The target was a type II toxin-antitoxin system PemK/MazF family toxin from Synechococcales.

Target sequence: MAERGRLYLWPRNRSLGDSKARPVLVIAPDVATRHSRRWVVLPLSTEQRLGSNPLAYMLEPSPSNGLRQTSFVMTWLPTAVHADQLQGPLGRLAAGELKAITAAVIQSLDLHCQEPWQPNGDQR

Starting antibody Fv: VH: EVQLVQSGAEVKKPGSSVKVSCKASGYTFEEHFIHWVRQAPGQGLEWIGEIFPAAGITNYNQKFKDRATLTVDKSTSTAYMELSSLRSEDTAVYYCARIYIDEGGYPAFDIWGQGTLVTVSS VL: DIQMTQSPSSVSASVGDRVTITCKASQGIKKPLAWYQQKPGKSPKLLIYATGNLGSGVPSRFSDSGSGTDFTLTISSLQPEDFATYFCQQLYRWPLTFGGGTKVEIK

Predicted structure:
Amino acid sequence: MAERGRLYLWPRNRSLGDSKARPVLVIAPDVATRHSRRWVVLPLSTEQRLGSNPLAYMLEPSPSNGLRQTSFVMTWLPTAVHADQLQGPLGRLAAGELKAITAAVIQSLDLHCQEPWQPNGDQR
Amino acid sequence: EVQLVQSGAEVKKPGSSVKVSCKASGYTFEEHFIHWVRQAPGQGLEWIGEIFPAAGITNYNQKFKDRATLTVDKSTSTAYMELSSLRSEDTAVYYCARIYIDEGGYPAFDIWGQGTLVTVSS
Amino acid sequence: DIQMTQSPSSVSASVGDRVTITCKASQGIKKPLAWYQQKPGKSPKLLIYATGNLGSGVPSRFSDSGSGTDFTLTISSLQPEDFATYFCQQLYRWPLTFGGGTKVEIK
Repeated sequence: MAERGRLYLWPRNRSLGDSKARPVLVIAPDVATRHSRRWVVLPLSTEQRLGSNPLAYMLEPSPSNGLRQTSFVMTWLPTAVHADQLQGPLGRLAAGELKAITAAVIQSLDLHCQEPWQPNGDQR
Repeated sequence: EVQLVQSGAEVKKPGSSVKVSCKASGYTFEEHFIHWVRQAPGQGLEWIGEIFPAAGITNYNQKFKDRATLTVDKSTSTAYMELSSLRSEDTAVYYCARIYIDEGGYPAFDIWGQGTLVTVSS
Repeated sequence: DIQMTQSPSSVSASVGDRVTITCKASQGIKKPLAWYQQKPGKSPKLLIYATGNLGSGVPSRFSDSGSGTDFTLTISSLQPEDFATYFCQQLYRWPLTFGGGTKVEIK
């Protein structure tokens, strides 16, 4: 099962900081998650003032995503984590939600792809 | 084989508490929320709450929030539901269930315990 | 809370009959809805969820349809082992809620 689109709990301890545990969304593609234990995620926050931030993607809590409170995906904060520290999964986003969040990341980082990326140099 | 095996039937007096156990086997206990549901005799099903075994984080139906306590023991892969201040209307079969979320993000309770009858009478 | 209204409350049917059970949500729930079968003295068993996703070992005579607020479970040709009570459950929003059940009885 693909890791991209899964939500995990990222526990915080003294070696990672003293903030409370927070949900994170895996955005790394399968090729990255199969070959590395360092995954790019987006952190979530329950801070309600984020509701006015156009780059914060709101998620209502549901059995599908495993959230207990209205949460906001902070699309401007892609973060590398050690996958072995993640607890879960909590759940998974629907394909439409993941597509919308991906678009918000592109906007947050001002990414406007003009050509397909070609890692091996061959046309695919 | 994936199983949830619950503790045996209980007879309780009003005002007391009951603690029901649910032992999981055949899967990674920490990877799935455990839910608790009850069914009064001849009645439908009522959701009590859920627990995330990896971190012990809970979410309760507001109806039960003041009286229900969900816990886990990760070392024995066992979930517990405690209901306090029992009343006669708490007489029911109590189930634990595992939630499964498919690749499309769609949830269901795919595995249920056998149920535990709790009878509350004077 | 999302209320799930299930009908009929009971149905008498013969082996081979087509049985349709309906479940209506008080507000839209999209697709996260599951159907369970419960035989007397037993725990519920997952039949089908999210339109067309059969539970493990569930025969193809069980099908479901619907989205939004109106959902159906259909048993295309009732078998002797299908006499049971059936429940729907919405898993879209907290708290999780169930329909009141439909008892399918032998005629």

All structures and effects on binding described here came from computational prediction rather than laboratory measurement.

In the heavy-chain F33H variant (each chain is numbered sequentially), the predicted bond with the target was stronger than in the starting design. This CDR-H1 position lay against target L90 with either side chain, so the contacts did not explain the gain. Histidine keeps a flat ring but is smaller and can form hydrogen bonds, which may have suited a site offering both a leucine side chain and polar backbone. This variant became the parent.

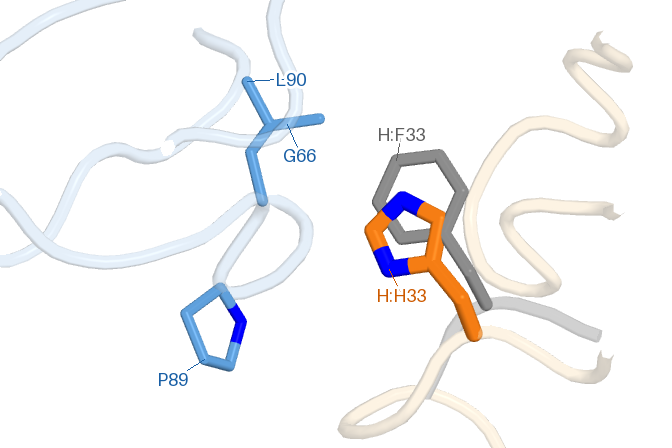
Heavy-chain F33H with target G66, P89 and L90, showing the old side chain in gray, the new one in orange and the target residues in blue. Each close-up shows one of several predicted models, with close polar atoms joined by dashes; the text follows the consensus of the predictions, so the two can differ.

For the antibody in complex with the target, heavy-chain H33Q/F52I was modelled as a roughly affinity-neutral change. In CDR-H2, F52 had spread across target L9, Q87, G88, P89 and L90, whereas the smaller isoleucine reached only L90. Heavy-chain Q33 exchanged packing against target L90 for hydrogen bonds to the backbone of P63 and L90. Among other adjustments, heavy-chain E31 formed a salt bridge with target R6. The new polar contacts may have offset the lost packing, and the parent was retained.

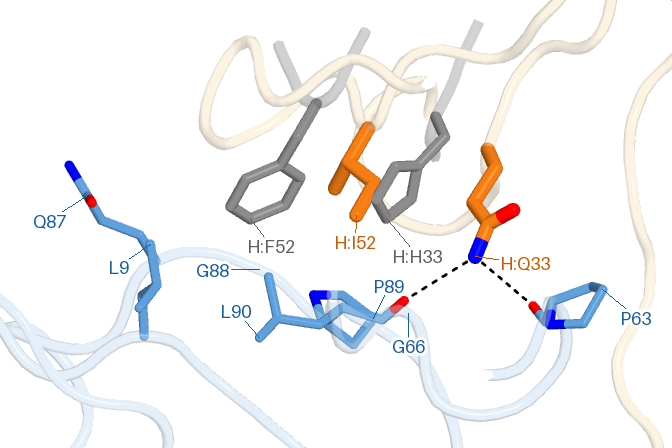
Heavy-chain H33Q/F52I with target L9, P63, G66 and Q87 through L90.

Heavy-chain H33Y/P107S, compared with the parent, was predicted to reduce affinity sharply. H33 had rested on target L90, while P107 in CDR-H3 had only grazed target S64. The variant could not be placed reliably on the target, so its contacts were unknown. Tyrosine may have crowded position 33, or the loss of proline may have loosened CDR-H3, but the two effects could not be separated. Neither substitution was kept.

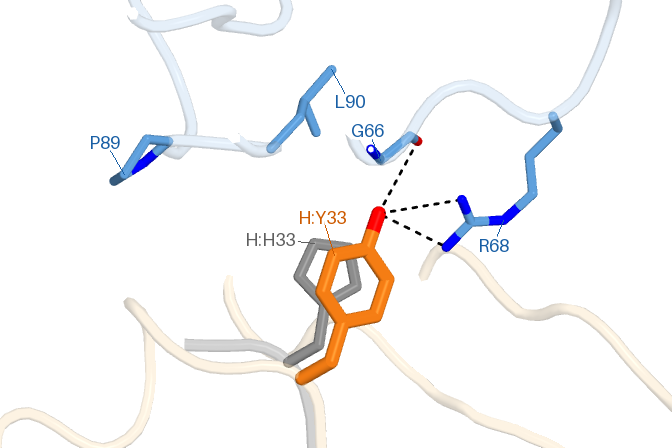
Heavy-chain H33Y with target G66, R68, P89 and L90.

For the heavy-chain E31I variant, the computed affinity declined steeply. The CDR-H1 glutamate had lain against target P89, and with isoleucine no dependable arrangement of the complex emerged. A branched, nonpolar side chain may have been a poor replacement for a flexible, well-hydrated one, although there were no new contacts against which to check this idea. The parent kept E31.

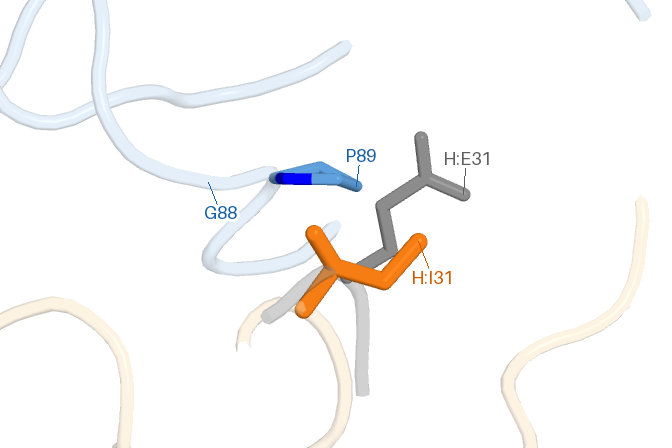
Heavy-chain E31I with target G88 and P89.

The light-chain P32Y variant was assessed against the parent, and its predicted binding was judged better. The CDR-L1 proline had made no consistent contact, and the tyrosine only brushed target S64 and A94. Firmer contacts appeared in CDR-H3, where heavy-chain Y100 settled against target M1 and heavy-chain E103 hydrogen-bonded to the backbone of target A2. The benefit may therefore have been indirect, with the larger side chain helping to position CDR-H3 at the target's N-terminus. This variant became the parent.

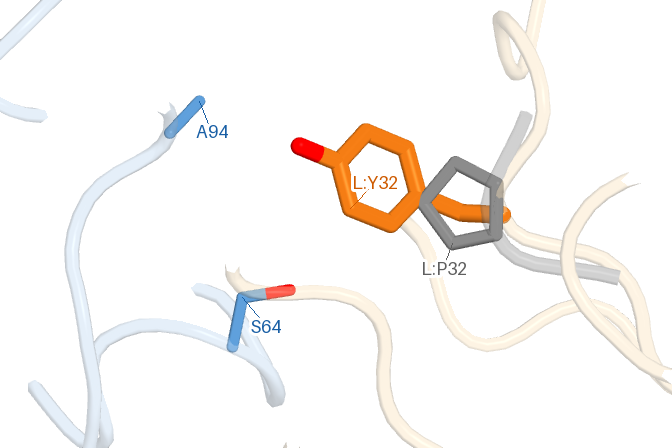
Light-chain P32Y with target S64 and A94.

In the heavy-chain I57L/N59L variant, the modelled bond with the target was about as strong as in the parent. In CDR-H2, I57 had packed against target R68, whereas leucine only skimmed target L9 and R68. Position 59 touched that arginine lightly both before and after. A new salt bridge between heavy-chain E50 and target R68 may have compensated for the looser packing. The pair was not carried forward.

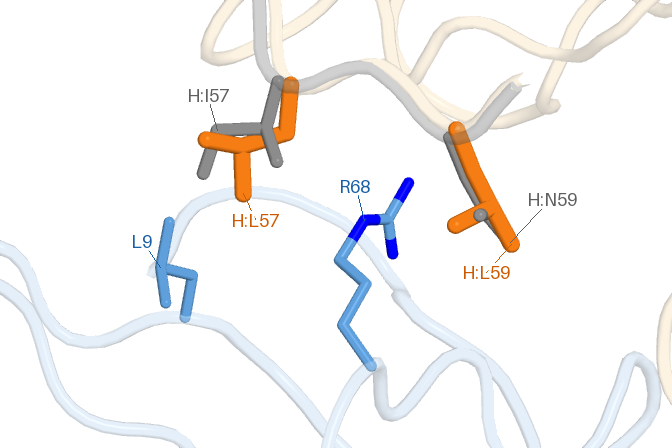
Heavy-chain I57L/N59L with target L9 and R68.

Within the complex, light-chain W94S was predicted to be an affinity-reducing change. The CDR-L3 tryptophan had covered target P61, S62 and P63, but serine made no lasting contact. Proline rings pack well against aromatic faces, and a short hydroxyl-bearing side chain probably could not replace that surface. The parent kept W94.

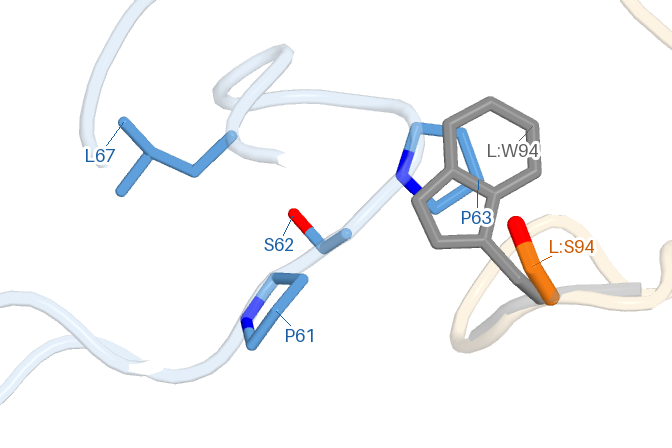
Light-chain W94S with target P61, S62, P63 and L67.

Heavy-chain E30T/light-chain L96V, compared with the parent, was predicted to enhance affinity greatly. Position 30 in CDR-H1 merely grazed target G88 with either side chain, and shortening L96 in CDR-L3 reduced its packing against target P63 to a light touch. The gains lay elsewhere: heavy-chain I99 met target P63, light-chain R93 lay against target E60, and light-chain W94 hydrogen-bonded to the backbone of target L67. Valine may have let this target loop seat more favorably, but removing the charge at heavy-chain position 30 could also have mattered. Neither substitution could be credited alone, and both passed into the new parent.

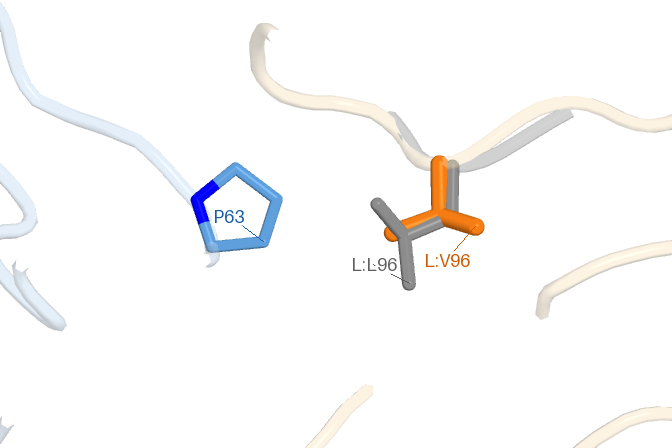
Light-chain L96V with target P63.

For the heavy-chain F52I variant, the predicted affinity declined. Phenylalanine had spanned target L9, G88, P89 and L90, and isoleucine again reached only L90. Neighboring contacts rearranged, with heavy-chain E31 leaving target P89 for a salt bridge to target R6, but this apparently did not make up for the broad aromatic ring. The result suggested that H33Q had cushioned the same loss earlier, although the parents differed. F52 was retained.

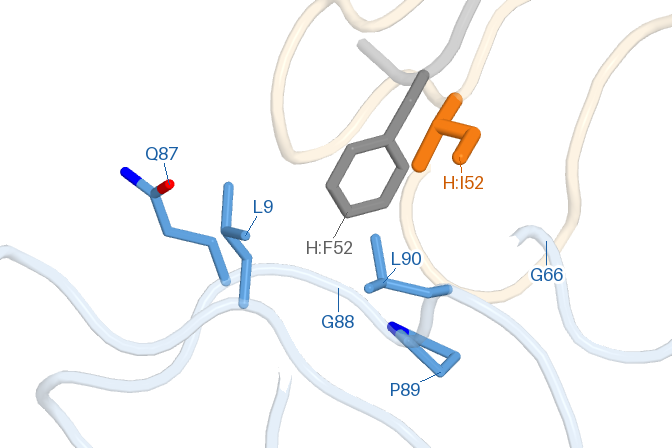
Heavy-chain F52I with target L9, G66 and Q87 through L90.

When the heavy-chain Y100M variant was set against the parent, its computed binding was judged about equivalent. The CDR-H3 tyrosine had leaned on target M1, whereas methionine found no regular partner. Chain termini are often mobile, so this contact may have been worth little, and it probably did not account by itself for the benefit of light-chain P32Y. The parent was unchanged.

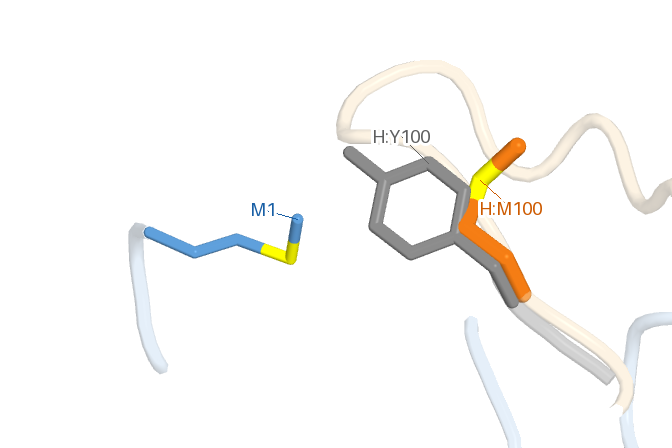
Heavy-chain Y100M with target M1.

In the light-chain W94Y variant, the bond with the target was expected to be about as strong as in the parent. Tyrosine still covered target P61, S62 and P63, and it hydrogen-bonded to the backbone of S62 instead of L67. Heavy-chain F52 gained contact with target Q87, while heavy-chain H33 lost a hydrogen bond it had made in the parent to the backbone of target L90. Taken with the serine variant, this suggested that position 94 needed an aromatic face more than tryptophan itself. The parent kept W94.

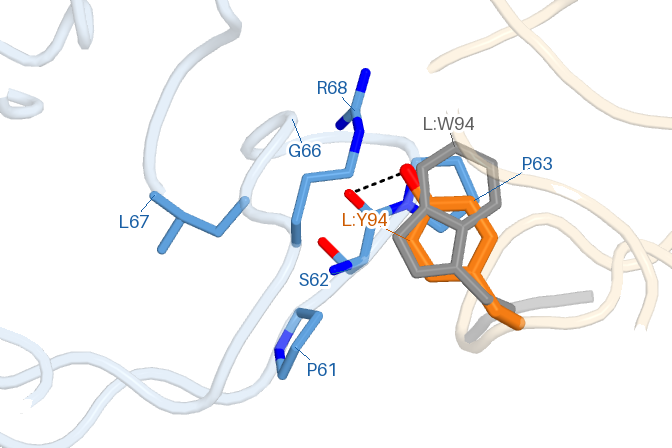
Light-chain W94Y with target P61 through P63 and G66 through R68.

For the bound antibody, heavy-chain I57R was computed to be an essentially affinity-neutral change. Arginine preserved the packing against target R68 and also reached target L9, but it brought a positive charge close to that of R68. Heavy-chain F52 again gained target Q87, and heavy-chain H33 again lost its hydrogen bond to target L90. The added packing may have balanced the repulsion and the lost bond. The substitution was not adopted.

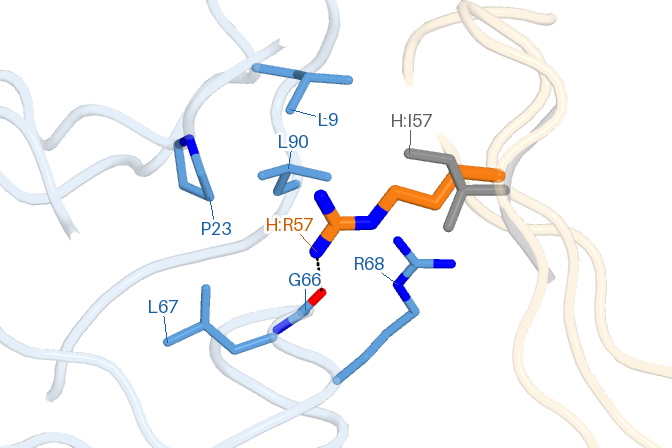
Heavy-chain I57R with nearby target residues, including L9, R68 and L90.

Relative to the parent, heavy-chain I57P/T58I was predicted to reduce affinity severely. The contacts did not explain this. Proline kept the packing against target R68, reached target L9 and added a backbone hydrogen bond to R68, while position 58 kept its own backbone bond to that arginine. Proline may have strained CDR-H2, or the threonine hydroxyl may have supported the loop's shape. Both substitutions were discarded.

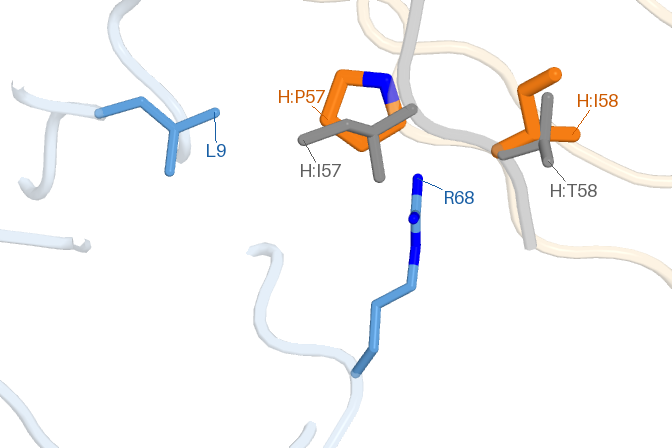
Heavy-chain I57P/T58I with target L9 and R68.

For the heavy-chain E31R variant, the modelled affinity held roughly steady. Arginine lay against target P89 as glutamate had, despite placing a like charge near target R6. Since either charge was tolerated and isoleucine was not, this position seemed to prefer a long, flexible side chain with a polar tip. The parent was retained.

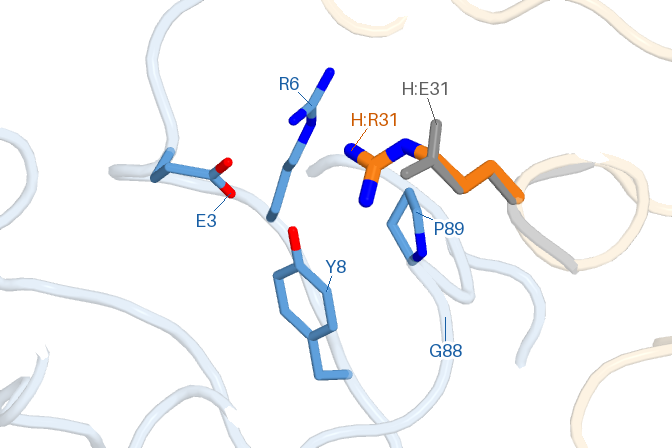
Heavy-chain E31R with target E3, R6, Y8, G88 and P89.

The best design overall combined heavy-chain E30T/F33H with light-chain P32Y/L96V and was predicted to bind far better than the starting design, with a confidently modelled interface.

Final antibody Fv: VH: EVQLVQSGAEVKKPGSSVKVSCKASGYTFTEHHIHWVRQAPGQGLEWIGEIFPAAGITNYNQKFKDRATLTVDKSTSTAYMELSSLRSEDTAVYYCARIYIDEGGYPAFDIWGQGTLVTVSS VL: DIQMTQSPSSVSASVGDRVTITCKASQGIKKYLAWYQQKPGKSPKLLIYATGNLGSGVPSRFSDSGSGTDFTLTISSLQPEDFATYFCQQLYRWPVTFGGGTKVEIK

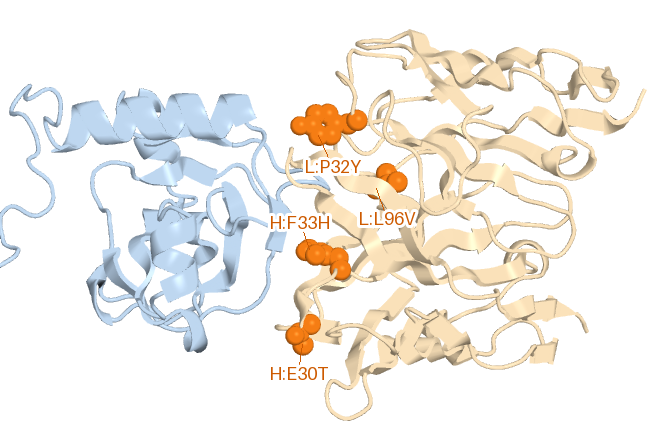
The whole final complex, with the target in pale blue, the antibody in pale orange and the side chains that differ from the start as orange spheres.

The predictions favored a binder that held two target loops with aromatic side chains: phenylalanine at heavy-chain 52 against target G88 through L90 and nearby L9, and tryptophan or tyrosine at light-chain 94 against target P61 through P63. They preferred histidine to phenylalanine at heavy-chain 33, beside target L90, and tyrosine to proline at light-chain 32. Threonine at heavy-chain 30 and valine at light-chain 96 were favored as a pair. Heavy-chain 31 accepted a long side chain of either charge, and heavy-chain 57 and 100 allowed some variety. The changes to avoid were smaller, nonaromatic residues at the two aromatic anchors, isoleucine at heavy-chain 31, and the heavy-chain combinations H33Y/P107S and I57P/T58I.